Nanobody design against a bacterial DUF5333 protein

The target was a bacterial DUF5333 domain-containing protein, and the site was a helical surface mixing hydrophobic, polar and charged side chains. All structures were computed, and every effect on binding was judged from a prediction model's assessment of the interface rather than measured.

Target sequence: MTKLFRSLTLIAVLGATPALALEPLNQEAHINESLVAGKVGDTIRKTCPSISAKMFVVLQKLNELEGYARGKGYAEADVKAFLKDPAEKARIKALAQDYLTKAGAVAGDPESYCKVGRDEIAKGTLAGSLLRSWK

Starting nanobody (VHH) sequence: EVQLVESGGGVVQPGGSLRLSCAASGFKFPPDIMYWYRQAAGIERELIASILRFGTEFYVDSVKGRFTISRDNSENTMYLQMNSLRAEDTGLYYCAANQKVGGQDLTYWGQGTLVTVSS

Here is the predicted structure of the unmutated complex.
Amino acid sequence: MTKLFRSLTLIAVLGATPALALEPLNQEAHINESLVAGKVGDTIRKTCPSISAKMFVVLQKLNELEGYARGKGYAEADVKAFLKDPAEKARIKALAQDYLTKAGAVAGDPESYCKVGRDEIAKGTLAGSLLRSWK
Amino acid sequence: EVQLVESGGGVVQPGGSLRLSCAASGFKFPPDIMYWYRQAAGIERELIASILRFGTEFYVDSVKGRFTISRDNSENTMYLQMNSLRAEDTGLYYCAANQKVGGQDLTYWGQGTLVTVSS
């Protein structure tokens, strides 16, 4: 039985390794968490009559998020395509529904969404920052 | 000084189309956000569409699929293509722009252009 001497082979990374394998947009944590928070807020404002969206804040947050994606190196066309992609929108919607259910929202009970919305506002979450309650 | 000048309003039958323009001057184009608002008689102005600095478009549900916002940066002009017009689209249409200057958000308004949808 022959044992080869263990040789530490330094693989010469040919100088050019790429810092830049951007993860797919649907795996970028900040972008996806922000889109989920936005969808949570949108669902609450559409379901709870006593809560509305702060539309200027929503648009500014979207502007900042797009600037963030551009600063990471995502192309403008790729970001636009991602935001419009029906499969990605459905995925974000499903994640937002899971969040709302865990937070106590019950389908067919608008007041349960109002309570979640008031809690989000009180906690100062990203979703809550997009919302205003009349109660 | 900053000016936003809307044009393209007019009278049109239901189902018709109009294209509104908003010519901007007096600030660096594009601004951080541009908007189209409309105001029906006796009602507060309502946001109907926005275009963000990097070109992302927003629409309220009542116009989604019928209206298209766009921008030509070389002409310092924003547009609103309005198709399948309905009586409830009648109103005074304003463009607005938001620009952050020295950490403050400043909003500029045009004077409006009238759209009348009637048979």
């Amino acid at each position: 039985m022959t044992k080869l001497f263990r040789s530490l082979t330094l693989i010469a990374v040919l100088g050019a390794t790429p810092a830049l394998a951007l993860e797919p947009l649907n795996q970028e944590a900040h972008i996806n968490e922000s889109l989920v928070a936005g969808k949570v807020g949108d669902t609450i404002r559409k379901t709870c009559p006593s809560i509305s969206a702060k539309m200027f804040v929503v648009l500014q947050k979207l502007n900042e998020l797009e600037g963030y994606a551009r600063g990471k190196g995502y192309a403008e066309a790729d970001v636009k395509a991602f935001l419009k992609d029906p499969a990605e929108k459905a995925r974000i919607k499903a994640l937002a529904q899971d969040y709302l259910t865990k937070a106590g929202a019950v389908a067919g009970d608008p007041e349960s969404y109002c309570k979640v919305g008031r809690d989000e506002i009180a906690k100062g979450t990203l979703a809550g920052s997009l919302l205003r309650s009349w109660k | 000084e900053v000016q936003l000048v809307e044009s393209g309003g007019g009278v049109v039958q239901p189902g018709g189309s109009l294209r509104l323009s908003c010519a901007a001057s007096g600030f660096k184009f594009p601004p951080d956000i541009m908007y189209w608002y409309r105001q029906a008689a006796g009602i507060e102005r309502e946001l109907i569409a926005s275009i963000l600095r990097f070109g992302t478009e927003f629409y309220v549900d009542s116009v989604k699929g019928r209206f298209t916002i766009s921008r030509d940066n070389s002409e310092n002009t924003m547009y609103l293509q309005m198709n399948s017009l309905r009586a409830e689209d009648t109103g005074l249409y304003y463009c607005a722009a938001n620009q952050k200057v020295g950490g403050q958000d400043l909003t500029y308004w045009g004077q409006g252009t009238l759209v009348t949808v009637s048979s």

Numbering ran sequentially along each chain, without an antibody scheme. Initially, binder Ile33, Tyr35, Ser50, Leu52 and Phe58 surrounded target Leu59, with binder Leu47 beside target Met55. The backbones of binder Asp32 and Arg53 hydrogen-bonded to target Asn63, while binder Phe54 and Thr56 met target Glu66. From CDR3, Asn98 and Asp105 reached target Phe56 and Gln60, respectively. Each step mutated the best design so far, called the parent.

1. Ile33Leu, in CDR1, ranked lower than the parent, which was retained. Isoleucine had rested against target Leu59 and Gln60, whereas leucine reached only Leu59, and binder Tyr35 lost its own contact there. Since the two side chains are equal in size, the position of the branch probably mattered for fit.

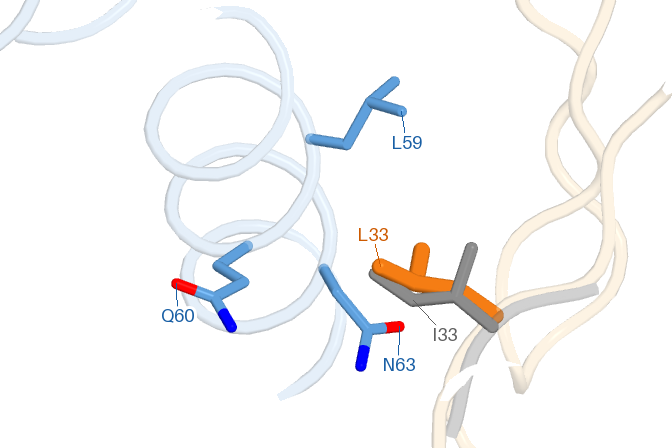
Ile33Leu, with the old side chain in gray, the new one in orange and target Leu59, Gln60 and Asn63 in blue. In every panel, a dashed line is a polar contact in that particular model; only those that persist from model to model count as bonds in the text.

2. Glu57Pro, in CDR2, left predicted binding essentially unchanged and was not adopted. Neither residue made a consistent contact with the target. The position apparently tolerated both the loss of a charge and a stiffer backbone.

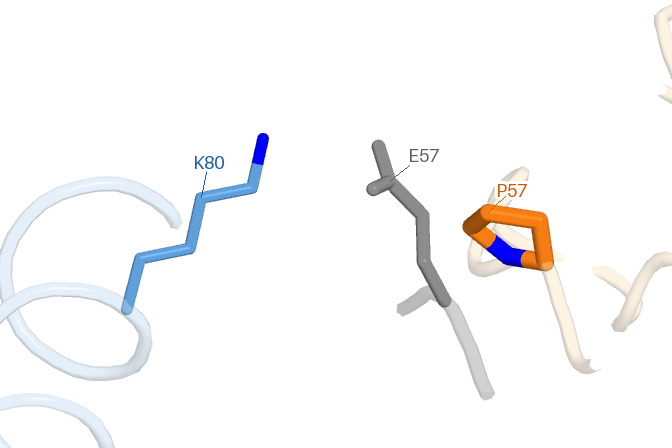
Glu57Pro, shown with target Lys80.

3. With Gly55Val, in CDR2, predicted affinity decreased, so glycine stayed. It had only grazed target Glu76 and Lys80, yet the valine variant could not be placed reliably on the target. Glycine allows backbone angles that branched residues resist, so valine may have distorted the loop or simply lacked room.

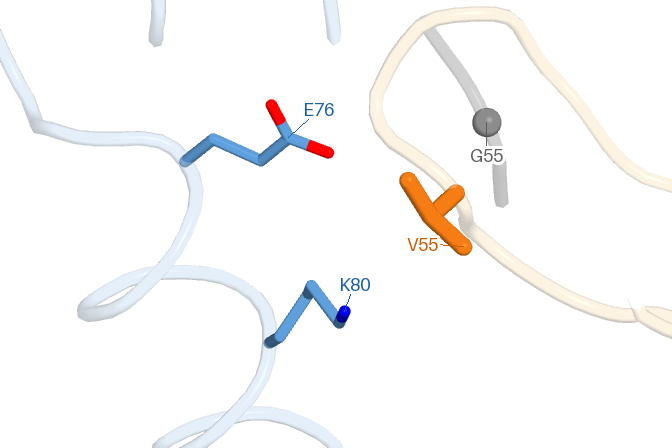
Gly55Val, shown with target Glu76 and Lys80.

4. Phe58Trp, in CDR2, scored above the parent and was carried forward. Both rings lay against target Met55 and Leu59, but the larger indole probably covered this hydrophobic patch more fully. The gain came even though binder Ile33 and Ser50 lost contact with target Leu59.

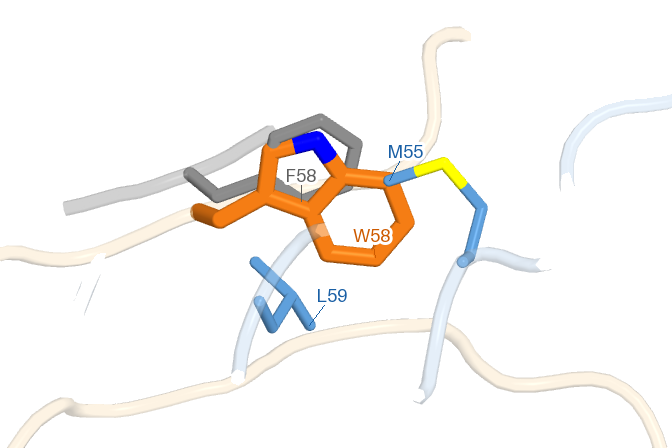
Phe58Trp, shown with target Met55 and Leu59.

5. After Phe54Leu, in CDR2, predicted affinity increased, and the variant became the parent. Phenylalanine had lain along target Glu66, Gly67 and Arg70. Leucine gave up Gly67, kept the other two, reached target Glu76 and Val79, and formed a backbone hydrogen bond to target Lys80. The smaller, nonplanar side chain seemed to fit better between the valine and the carbon stems of the charged residues. Elsewhere, binder Tyr35 parted from target Leu59.

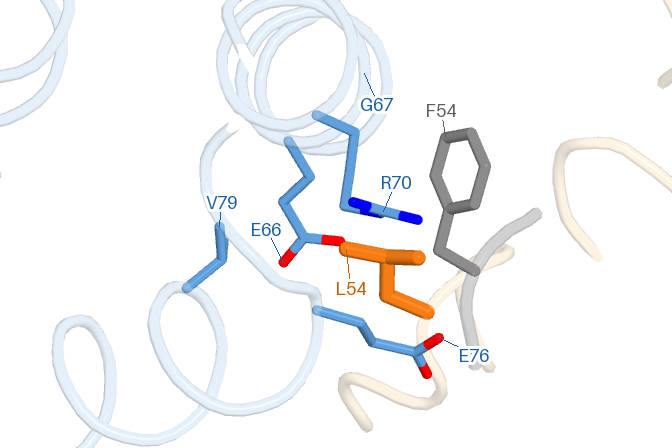
Phe54Leu, shown with target Glu66, Gly67, Arg70, Glu76 and Val79.

6. Asn98Asp, in CDR3, ranked far lower and was discarded. Asparagine had brushed target Phe56 and Gln60. Aspartate hydrogen-bonded to Gln60, as did binder Tyr35, and binder Ser50 regained target Leu59. However, binder Asp32 and Leu52 lost contacts with target Asn63, binder Ile33 left Gln60, and binder Arg53 approached the likewise positive target Arg70. The new bonds apparently could not offset this repulsion and the looser fit around Asn63.

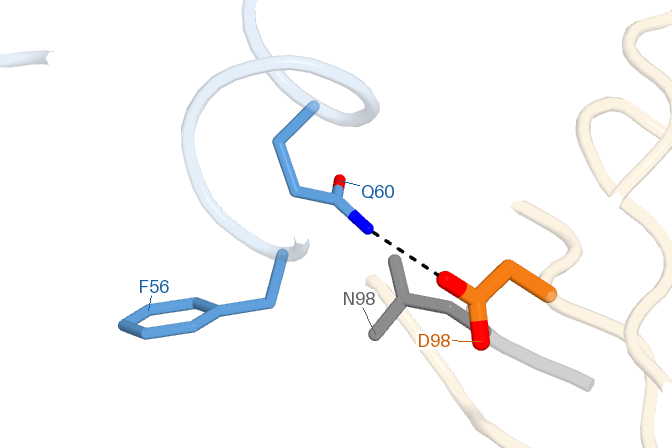
Asn98Asp, shown with target Phe56 and Gln60.

7. Arg53Ser, in CDR2, reduced predicted binding, and the parent stood. The backbone hydrogen bond to target Asn63 survived, so the contacts did not explain the decline.

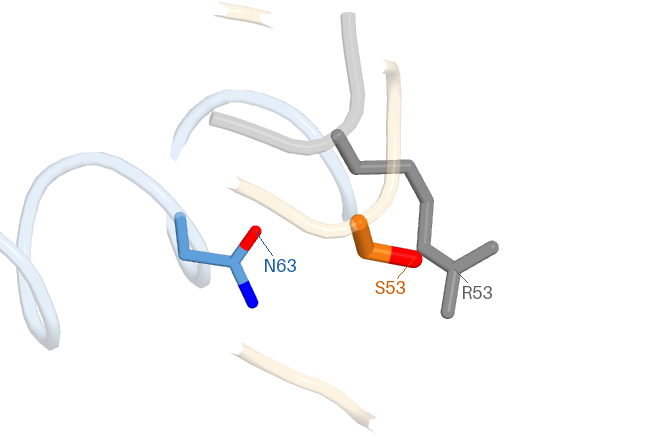
Arg53Ser, shown with target Asn63.

8. Pro31Asn in CDR1, combined with Gln104Arg and Thr107Ile in CDR3, was superior by the score, and all three mutations were kept. Positions 31 and 104 had no persistent target contact before or after. Threonine had only skimmed target Phe56, whereas isoleucine settled against the ring, a suitable partner for a nonpolar side chain. Binder Tyr35 gained a hydrogen bond to target Gln60, binder Leu52 reached target Glu66, and binder Asp32 now bonded to target Asn63 through its side chain instead of its backbone. Binder Ile33 lost Gln60, and binder Leu54 lost its bond to target Lys80. Covering Phe56 was a plausible contribution, but no single mutation could be credited.

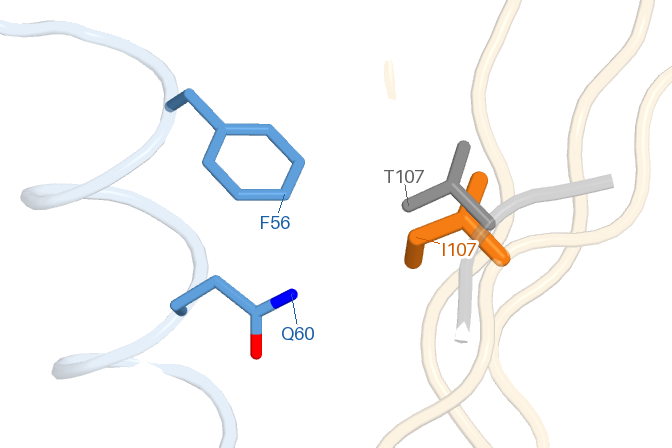
Thr107Ile, shown with target Phe56 and Gln60.

9. Together, Asp32Gly in CDR1 and Asn98Leu and Ile107Val in CDR3 scored below the parent and were dropped. Glycine lost the hydrogen bond to target Asn63, binder Arg53 lost one there too, and valine fell short of target Phe56. Leucine leaned on target Gln60, which gained a bond from binder Asp105 but lost that from binder Tyr35, now touching target Leu59. The losses at Asn63 and Phe56 may have outweighed these gains, though the mutations' effects could not be separated.

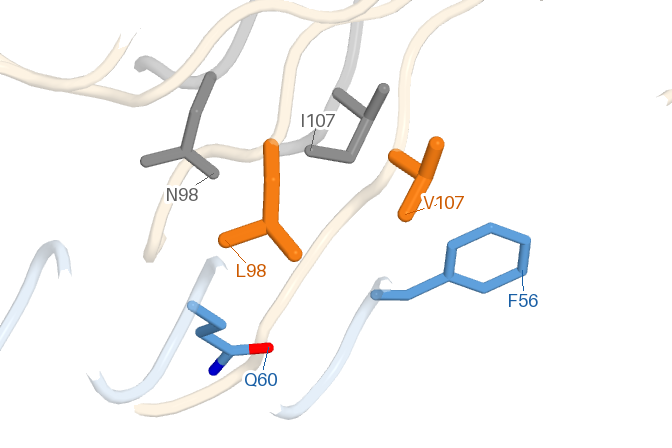
Asn98Leu and Ile107Val, shown with target Phe56 and Gln60.

10. With Arg53Thr, in CDR2, predicted affinity decreased sharply, and arginine remained. In this parent it stretched along target Asn63, Glu66 and Gly67, bonding to both the side chain and backbone of Asn63. Threonine still hydrogen-bonded to that residue, but lost the bond to its backbone and the packing along the helix. Binder Leu52 also lost its contact with Glu66, and binder Leu54 its backbone bond there. Taken with serine, this suggested that short polar side chains lacked the necessary reach.

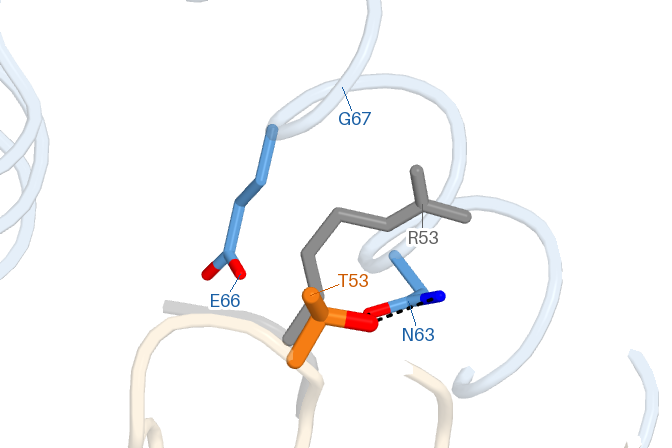
Arg53Thr, shown with target Asn63, Glu66 and Gly67.

11. Asp32Glu, in CDR1, was inferior by the score and was not kept. The hydrogen bond to target Asn63 faded to a glancing contact, binder Arg53 lost bonds to the same residue, and binder Leu47 left target Met55. Binder Asn31 gained a backbone bond to Asn63, and binder Asn98 closed on target Phe56 and Gln60. With charge conserved, the extra methylene probably pushed the carboxylate out of position.

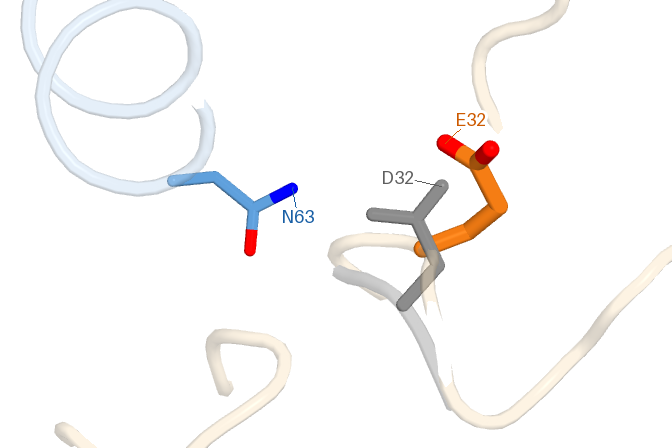
Asp32Glu, shown with target Asn63.

12. Trp58Phe, a return to the starting CDR2 residue, ranked lower, so tryptophan stayed. Either ring contacted target Met55 and Leu59, and those partners alone did not explain the difference. The result agreed with step 4, supporting the inference that a broader ring suited this patch.

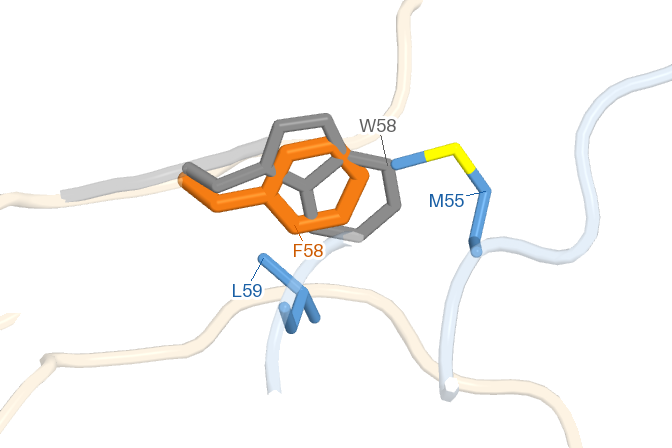
Trp58Phe, shown with target Met55 and Leu59.

13. When Leu52Gly in CDR2 was joined by Asp105Ile and Ile107Phe in CDR3, predicted binding was greatly reduced, and the parent was retained. Leu52 had nestled against target Leu62, Asn63 and Glu66, binder Ile107 had covered target Phe56, and binder Asp105 had sat near the likewise negative target Glu64. The variant had no dependable bound arrangement. Removing the leucine side chain or crowding Phe56 could have overwhelmed any relief of repulsion, but the cause was not isolated.

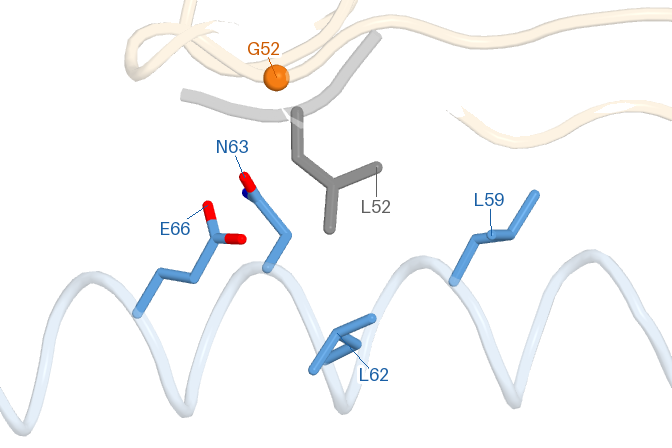
Leu52Gly, with the variant laid onto the parent's pose beside target Leu59, Leu62, Asn63 and Glu66.

14. Ile33Gln, in CDR1, scored far below the parent and was rejected. Isoleucine had pressed against target Leu59 and Asn63. Glutamine kept the Asn63 contact but traded packing against Leu59 for a hydrogen bond to its backbone. The nanobody shifted, losing the contact of its Leu47 with target Met55 and hydrogen bonds from its Tyr35 and Arg53 to target Gln60 and Asn63, respectively. Satisfying an amide in a hydrophobic spot probably pulled the interface out of register.

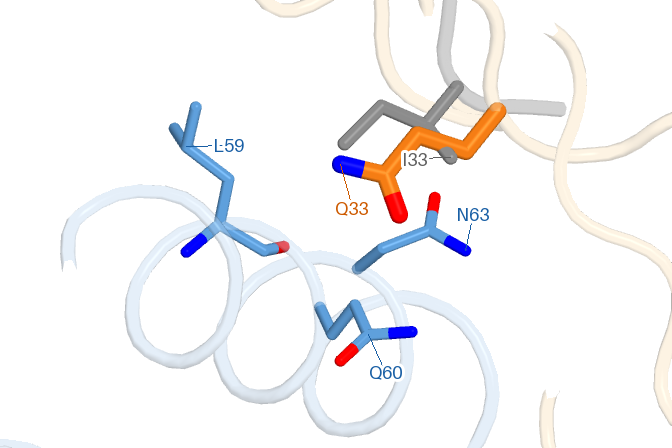
Ile33Gln, shown with target Leu59, Gln60 and Asn63.

15. Ile33Trp, Arg53His and Asn98Tyr, one in each CDR, together ranked far lower and were not adopted. In the parent, Ile33 had met target Leu59 and Asn63, binder Arg53 had bonded to Asn63, and binder Asn98 had lightly touched target Gln60. No reliable placement emerged for the variant. Three new rings may have crowded the helix, although none could be blamed individually.

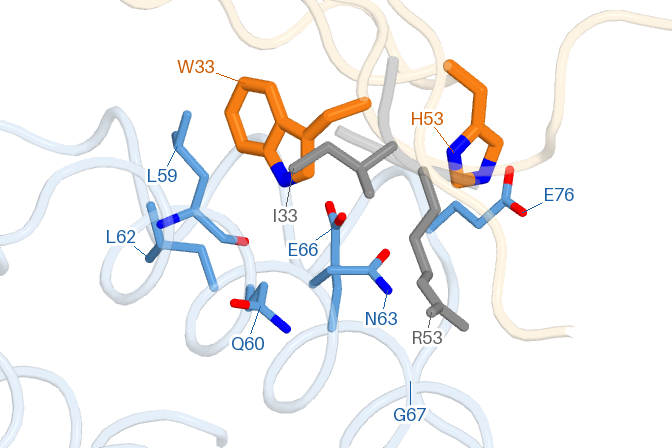
Ile33Trp and Arg53His, shown with target residues including Leu59, Gln60, Asn63 and Glu66.

The best design came from step 8 and carried Pro31Asn, Phe54Leu, Phe58Trp, Gln104Arg and Thr107Ile. It ranked far higher than the start, and its interface was predicted with confidence.

Final sequence: EVQLVESGGGVVQPGGSLRLSCAASGFKFPNDIMYWYRQAAGIERELIASILRLGTEWYVDSVKGRFTISRDNSENTMYLQMNSLRAEDTGLYYCAANQKVGGRDLIYWGQGTLVTVSS

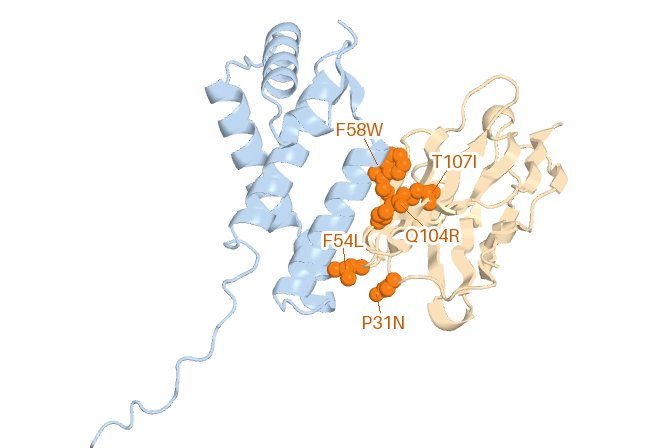
The final complex, with the target in pale blue, the binder in pale orange and side chains that differ from the start as orange spheres.

Against this target, the predictions favored closely fitted hydrophobic side chains, especially in CDR2. The clearest gains came from tryptophan at binder position 58, over target Met55 and Leu59, and leucine at 54, among target Glu66, Arg70, Glu76 and Val79. Isoleucine was preferred at 33, beside target Leu59. Binder Leu47, Leu52 and Ile107 covered target Met55, Leu62 and Phe56, respectively, although none was tested alone.

The favored polar contacts centered on target Asn63, held by a short carboxylate at binder position 32 and a long arginine at 53. Binder Tyr35 and Thr56 added hydrogen bonds to target Gln60 and Glu66. In the binder, the predictions disfavored leucine or glutamine at 33, a longer acid at 32, short side chains at 53, valine in place of Gly55 and aspartate at 98. They also argued against gaining a new hydrogen bond at the cost of the existing fit around target Asn63.